# Mutating a nanobody against ribosomal protein uS17

The target was bacterial small ribosomal subunit protein uS17.

Target sequence: METREKSRKRVLQGTVVSDKMSKTVVVRVNRMKMHSKYKKQYRQSKNYKVHDEKGECQVGDVIRFEECRPLSRDKCWRFIAKVKV

Starting nanobody, numbered sequentially along the chain: EVQLQASGGGLVQAGGSLRLSCAASGSFERIINSAWYRQSPGKERELVAKSRYGTITYADSVKGRFTISNDAAKNTVDLQMNSLKPEDTAVYYCNAWVLVPAGEDYELENVWGQGTQVTVSS

Here is the predicted structure of the unmutated complex.
Amino acid sequence: METREKSRKRVLQGTVVSDKMSKTVVVRVNRMKMHSKYKKQYRQSKNYKVHDEKGECQVGDVIRFEECRPLSRDKCWRFIAKVKV
Amino acid sequence: EVQLQASGGGLVQAGGSLRLSCAASGSFERIINSAWYRQSPGKERELVAKSRYGTITYADSVKGRFTISNDAAKNTVDLQMNSLKPEDTAVYYCNAWVLVPAGEDYELENVWGQGTQVTVSS
């Protein structure tokens, strides 16, 4: 079961917007990006499929999730923790 | 940046107990995942116990005798070792995934502590 892991993994934070799949939630992440041509910041949203092995996440939760090797074609992220507001 | 310091090793007679502690220091938010490994001379490093996403796993050779736990207030990962046997003699290493800020986002950083020697005499 033990796989070789990088010494660092990306972690993103977002809001759960769907929890209708088995052991998977959809999380929306808002990011500030820099437009390369105009050198201006803008806001962009992206959805991620996040593995939730124990089913702890619910719609509306703000969670952190980590990069991992693909669990399926569309699922390369794993739930870490809920963020307390 | 983030450092782990393992402590609590020593010499103990068979049947005795020891508690290992691994303290995290530096700039980080919290420990997310943790593990203890051990290595005897001439053998490969082996997993002893791990805590990953709320799931705790033990090597078969230590089940029922060892307990891994975290203390979030102290930022430590502990390994309580009971009913120690001579075959538990090894250098024990802690390992943790630690949540650190990285610009606008976060990262998990994998950190290893120094080894601490545990010697169990018969």

Every structure and effect described here was predicted, and none was measured.

## 1. Positions 54, 106 and 110

The first mutant changed glycine 54 to aspartate, tyrosine 106 to arginine and asparagine 110 to arginine. The old residues made backbone hydrogen bonds to target Lys54, Val11 and Ser7, respectively, and Tyr106 also hydrogen-bonded to target Arg64.

Computed binding went down, leaving the starting design as the current lead. No reliable binding mode emerged. The added arginines may have been repelled by this basic surface.

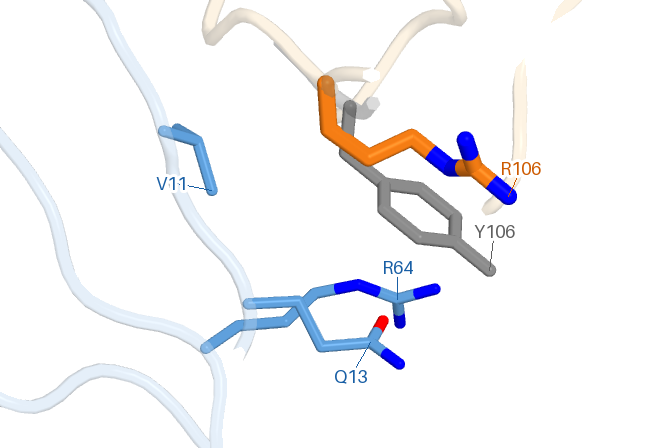
Tyrosine 106 to arginine, with the old side chain in gray, the new one in orange, and target Val11, Gln13 and Arg64 in blue. Only one of the repeated predictions is pictured each time, with dashes for its possible hydrogen bonds; the text counts only contacts that most of the models share.

## 2. Position 53

Next came tyrosine 53 to histidine, in CDR2. The tyrosine lay against target Glu66, Arg78 and Ile80, hydrogen-bonding to the glutamate and arginine.

The predicted effect was neutral, and the tyrosine stayed. Histidine still bonded to target Glu66 and touched Arg78, so a smaller polar ring apparently sufficed.

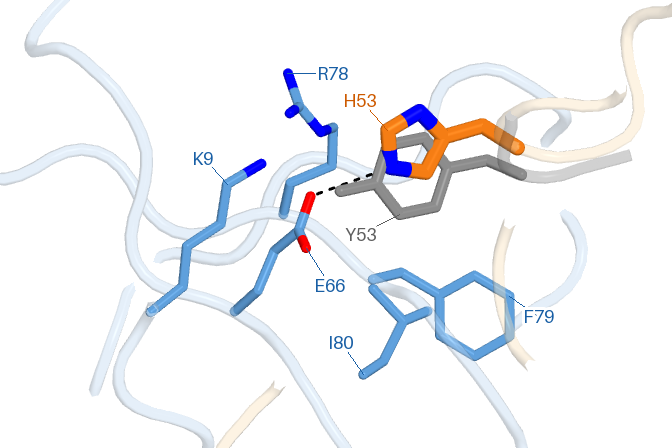
Tyrosine 53 to histidine, beside target Glu66, Arg78 and Ile80.

## 3. Positions 29, 30 and 99

This mutant combined glutamate 29 to arginine, arginine 30 to leucine and leucine 99 to tyrosine. Glu29 formed a salt bridge with target Arg64, Arg30 sat near that same positive charge, and Leu99 rested against target Val11 and Arg64.

The mutant was inferior by the score and was dropped. Its placement was uncertain, but reversing the charge at position 29 plausibly turned attraction into repulsion.

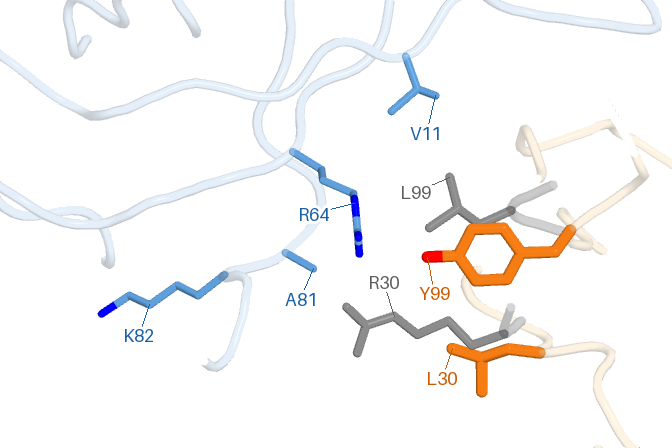
Leucine 99 to tyrosine and arginine 30 to leucine, overlaid on the earlier design's pose, with target Val11, Arg64, Ala81 and Lys82.

## 4. Position 109

In CDR3, glutamate 109 was changed to leucine. The glutamate lay along target Arg8 and formed a salt bridge with it.

Computed binding went up, and this became the current lead. Leu109 gave up the salt bridge but stayed against target Arg8. Arginine's hydrocarbon stem can suit a hydrophobic neighbor, and binder Glu107 already offered a countercharge, which may have made Glu109 dispensable.

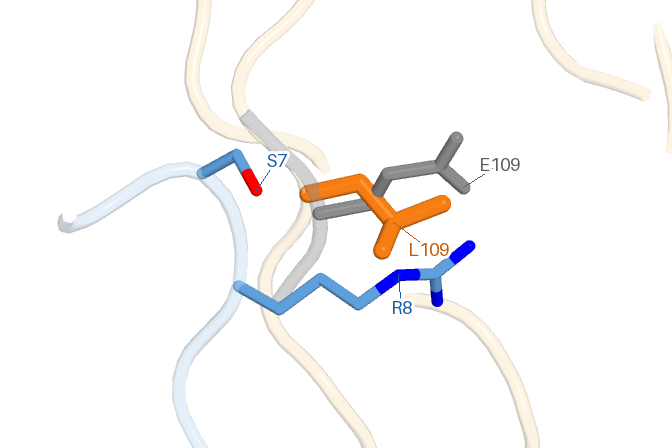
Glutamate 109 to leucine, with target Ser7 and Arg8.

## 5. Positions 29, 30 and 105

The mutations were glutamate 29 to aspartate, arginine 30 to serine and aspartate 105 to tyrosine. Glu29 paired with target Arg64, while Arg30 only grazed target Ala81 and Lys82. Asp105 touched target Leu12 and formed a salt bridge with Arg31.

The predicted effect was strongly negative, so the current lead stood. There was no dependable model of the complex. Shortening the acid at 29 or removing the one at 105 could each have cost a salt bridge.

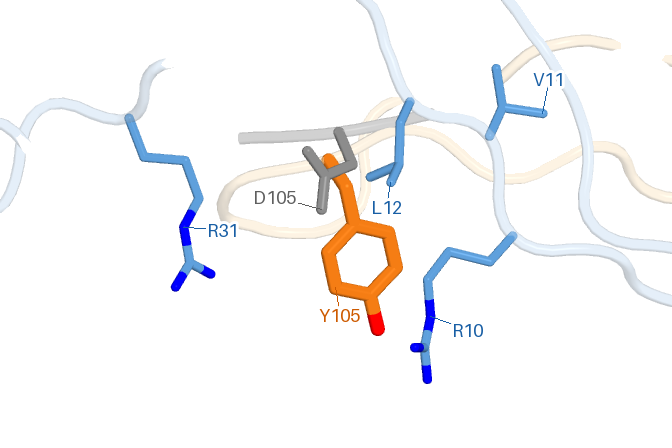
Aspartate 105 to tyrosine, near target Leu12 and Arg31.

## 6. Positions 97, 105 and 108

Here tryptophan 97 to histidine accompanied aspartate 105 to tyrosine and leucine 108 to glutamate. Trp97 covered target Ser7 and Lys9, and Asp105 paired with target Arg31. Leu108 bonded backbone to backbone with target Lys9 and nestled among Val11, Glu66 and Ile80.

Computed binding fell steeply, and the mutant was discarded. It could not be placed with confidence. One possible cause was putting a negative charge at 108, against hydrophobic side chains and target Glu66.

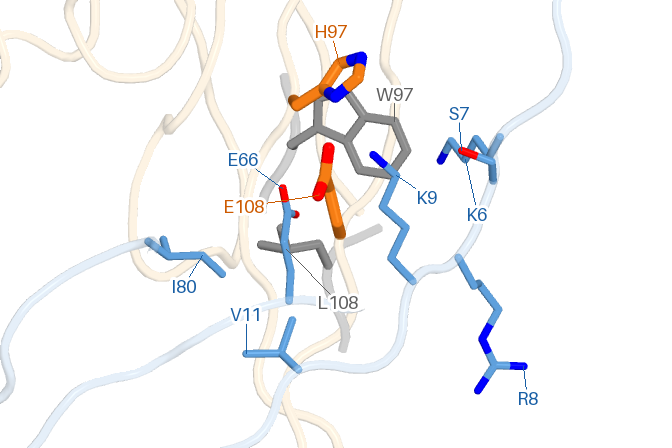
Leucine 108 to glutamate and tryptophan 97 to histidine, with target Ser7, Lys9, Val11, Glu66 and Ile80.

## 7. Position 53

This mutant changed tyrosine 53 to glutamine. In the current lead, the ring contacted target Glu66, Arg78 and Ile80, while the backbone bonded to target Lys54.

The two designs were about level by the score, and the current lead remained. Gln53 kept its links to target Lys54 and Ile80 and hydrogen-bonded to the latter's backbone. Binder Arg52 gained a salt bridge with target Glu66 and contacts with Arg78 and Phe79, perhaps compensating for the missing ring.

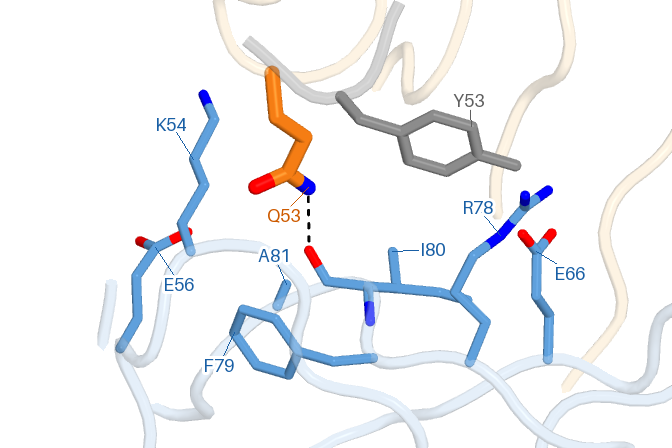
Tyrosine 53 to glutamine, among target Lys54, Glu66, Arg78, Phe79 and Ile80.

## 8. Position 106

Tyrosine 106 was changed to leucine. Besides its backbone bond to target Val11, the tyrosine lay across Val11, Gln13 and Arg64 and hydrogen-bonded to that arginine.

Computed binding hardly moved, and the mutation was not kept. Leucine retained the backbone bond and the packing against target Val11 and Arg64, suggesting that these mattered more than the hydroxyl.

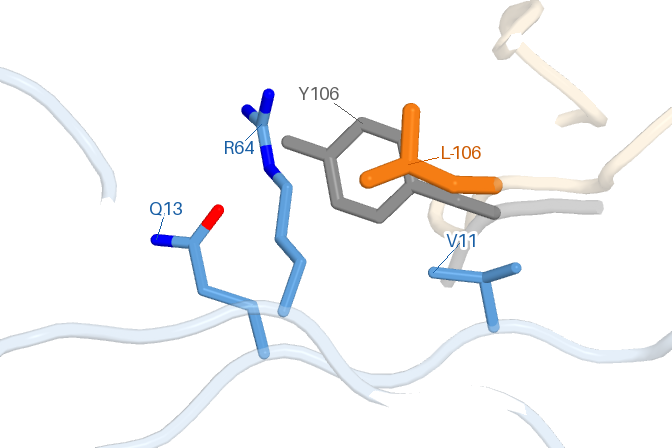
Tyrosine 106 to leucine, against target Val11, Gln13 and Arg64.

## 9. Positions 30, 104 and 106

This mutant joined arginine 30 to glutamate, glutamate 104 to glutamine and tyrosine 106 to phenylalanine. Arg30 brushed target Ala81 and Lys82, Glu104 formed a salt bridge with target Arg31, and Tyr106 covered target Val11, Gln13 and Arg64.

Superior by the score, it became the current lead. Glu30 only skimmed target Arg64, and Gln104 traded its salt bridge for packing against target Met32 and a hydrogen bond to that residue's backbone. Phe106 kept the ring contacts and backbone bond. Less positive charge near target Arg64 may have helped, as may the Met32 contact, but no mutation was tested alone.

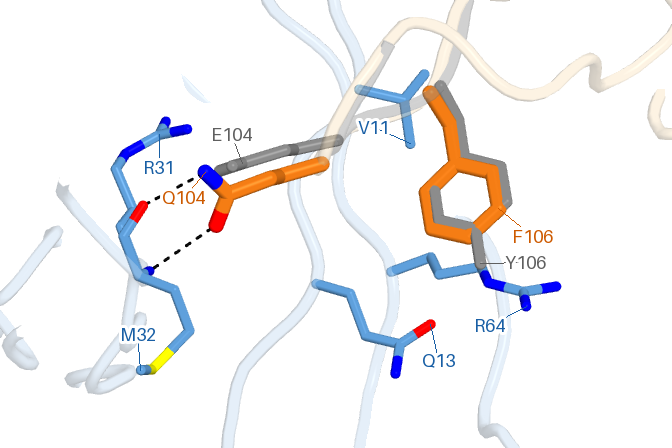
Tyrosine 106 to phenylalanine and glutamate 104 to glutamine, with target Val11, Gln13, Arg31, Met32 and Arg64.

## 10. Position 55

Threonine 55, in only faint contact with target Lys54, was changed to aspartate.

The predicted effect was negligible, so threonine stayed. Asp55 did form a salt bridge with target Lys54, but at an interface's edge, competition from water may leave such a pair worth little.

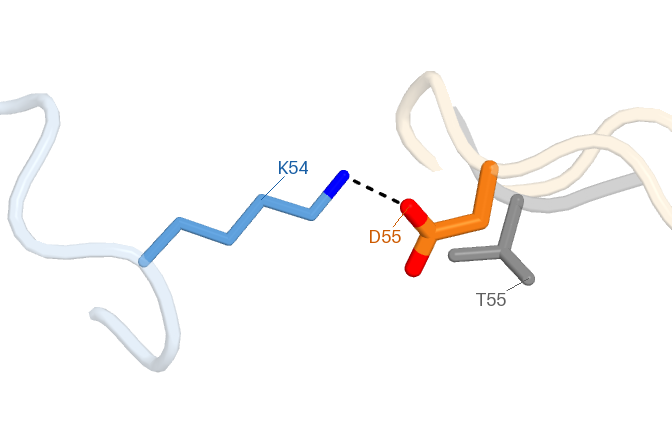
Threonine 55 to aspartate, beside target Lys54.

## 11. Position 52

The next mutation was arginine 52 to glutamate. The arginine sat near the like charges of target Lys9 and Arg78.

Computed binding stayed about the same, and the current lead was retained. Glu52 found no lasting partner, and binder Gln104 lost its packing against target Met32. Any relief from repulsion was apparently small or offset.

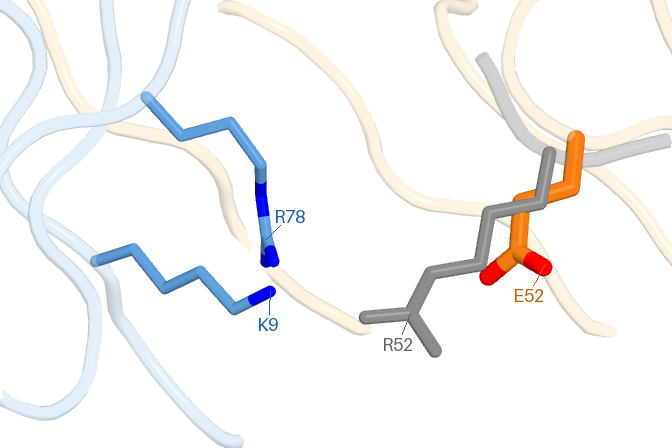
Arginine 52 to glutamate, with target Lys9 and Arg78.

## 12. Positions 52, 53 and 110

This mutant carried arginine 52 to phenylalanine, tyrosine 53 to threonine and asparagine 110 to aspartate. Arg52 lay near target Lys9 and Arg78, Tyr53 bonded to target Glu66 and touched Ile80, and Asn110 held target Ser7 through packing and a backbone bond.

The predicted effect was negative, and none was kept. Phe52 made no consistent contact, while Thr53 and Asp110 made only backbone bonds, to target Lys54 and Ser7. Binder Glu29 also lost its bridge to target Arg64, and binder Trp97 its contact with target Arg8. This general thinning of the interface probably explained the decline.

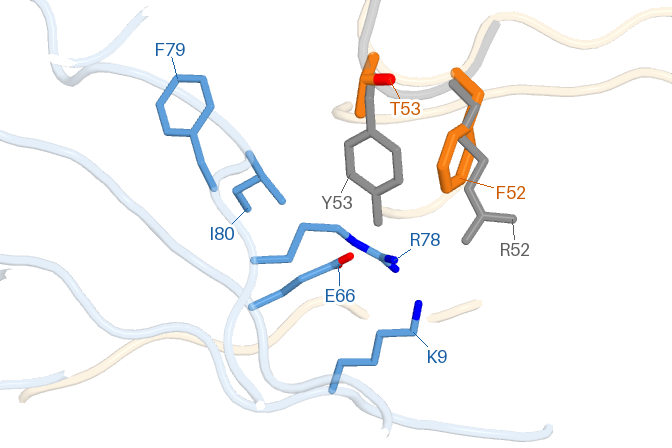
Tyrosine 53 to threonine and arginine 52 to phenylalanine, near target Lys9, Glu66, Arg78 and Ile80.

## 13. Positions 104, 105 and 106

The mutations were glutamine 104 to glutamate, aspartate 105 to tyrosine and phenylalanine 106 to tyrosine. Gln104 engaged target Met32, Asp105 met target Leu12 and Arg31, and Phe106 covered target Val11, Gln13 and Arg64.

By the score, this mutant was far inferior and was set aside. No trustworthy pose was found. Positions 104 and 106 had merely returned to previously tolerated residues, so suspicion fell on Tyr105, which added bulk and removed a charge partner for target Arg31.

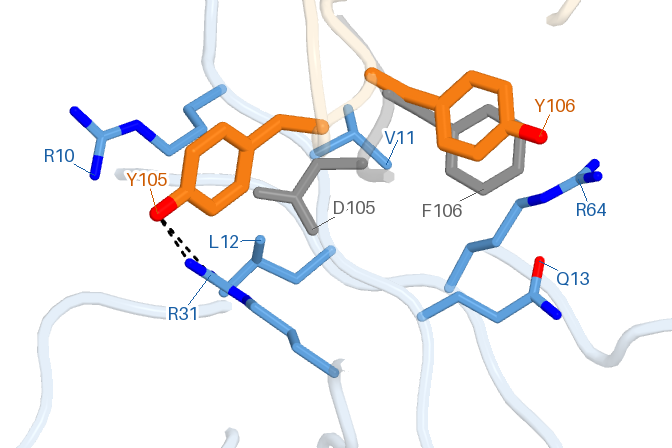
Phenylalanine 106 to tyrosine and aspartate 105 to tyrosine, with target Val11, Leu12, Gln13, Arg31 and Arg64.

## 14. Position 55

Threonine 55, which just reached target Lys54, was changed to tryptophan.

Computed binding was essentially unchanged, and threonine remained. The new ring leaned on target Lys54. Since neither charge nor bulk had helped, this position seemed peripheral.

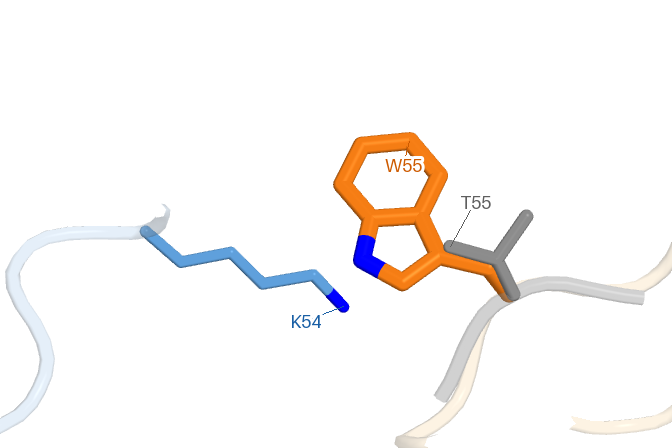
Threonine 55 to tryptophan, next to target Lys54.

## 15. Position 33

In CDR1, asparagine 33 was changed to histidine. The asparagine had no persistent contact with the target.

The predicted effect was positive, making this the current lead. His33 hydrogen-bonded to target Glu66, probably thanks to its longer reach. Binder Gly54 also gained a backbone bond to target Lys54, and binder Arg52 no longer sat close to target Arg78.

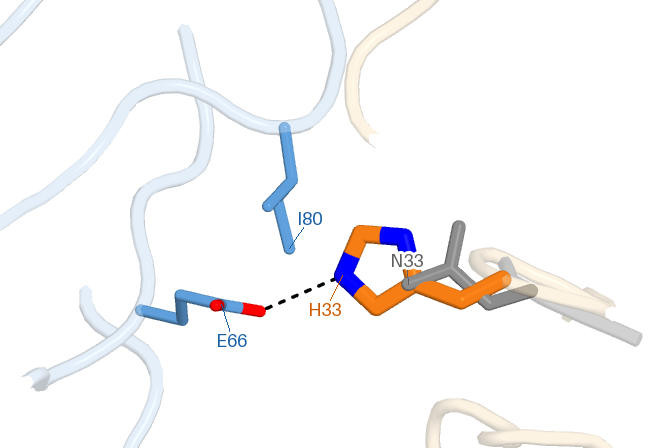
Asparagine 33 to histidine, with target Glu66 and Ile80.

## 16. Position 97

Tryptophan 97 was changed to asparagine. Its broad ring system spanned target Glu5, Ser7, Arg8 and Lys9.

Computed binding went down, so tryptophan stayed. Asn97 made no stable contact, and binder His33 lost its bond to target Glu66, although binder Glu107 gained packing against target Arg8. The small amide probably could not replace so much surface.

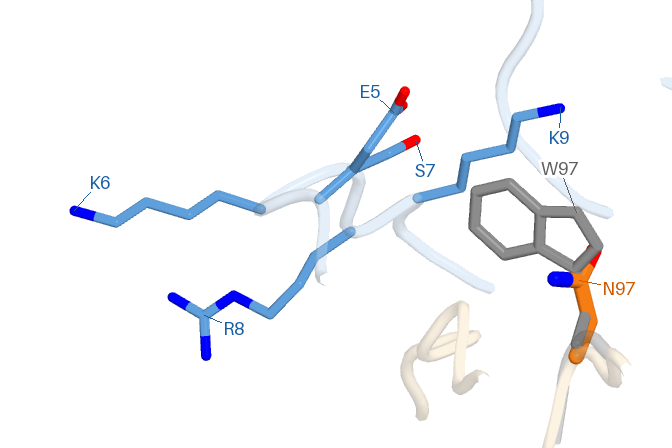
Tryptophan 97 to asparagine, alongside target Glu5 through Lys9.

## The best design

Mutant 15 was the best overall. It carried arginine 30 to glutamate, asparagine 33 to histidine, glutamate 104 to glutamine, tyrosine 106 to phenylalanine and glutamate 109 to leucine. It was far superior to the start by the score, though its interface was predicted with only moderate confidence.

Final sequence: EVQLQASGGGLVQAGGSLRLSCAASGSFEEIIHSAWYRQSPGKERELVAKSRYGTITYADSVKGRFTISNDAAKNTVDLQMNSLKPEDTAVYYCNAWVLVPAGQDFELLNVWGQGTQVTVSS

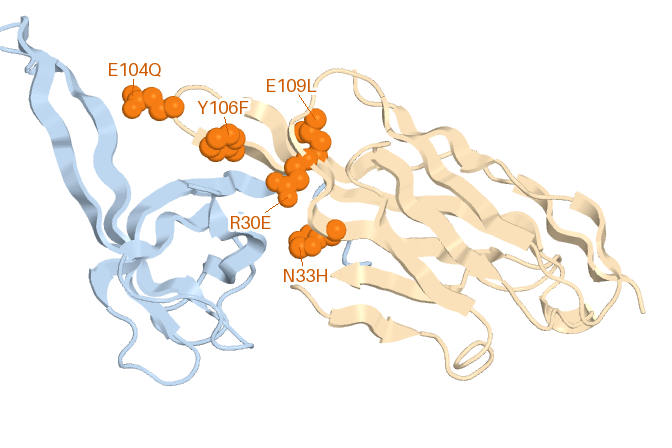
The final complex, with the target in pale blue, the binder in pale orange and side chains that differ from the start as orange spheres.

## What this target wants from a binder

The predictions favored a CDR3 running alongside the target's N-terminal segment, with binder positions 106, 108 and 110 bonding backbone to backbone with target Val11, Lys9 and Ser7. Around those bonds they favored hydrophobic side chains: tryptophan at 97, leucine at 109, and an aromatic ring or leucine at 106. Binder Leu99 and Leu108 also packed against the target, though both were changed only alongside other residues.

The favored designs kept acids at binder positions 29, 105 and 107, facing target Arg64, Arg31 and Arg8. Histidine at 33 added a hydrogen bond to target Glu66, while binder position 53 accepted tyrosine, histidine or glutamine. Binder Glu30, Gln104 and Phe106 were favored as a set.

Salt bridges were not automatically rewarded: adding one at 55 changed little, as did reversing the charge at 52, and leucine outdid a bridging glutamate at 109. The predictions argued most directly against shrinking Trp97. They also cautioned against tyrosine at 105, which was never isolated but appeared in every steep decline, and more tentatively against new arginines facing target Arg64 or an acid at binder position 108.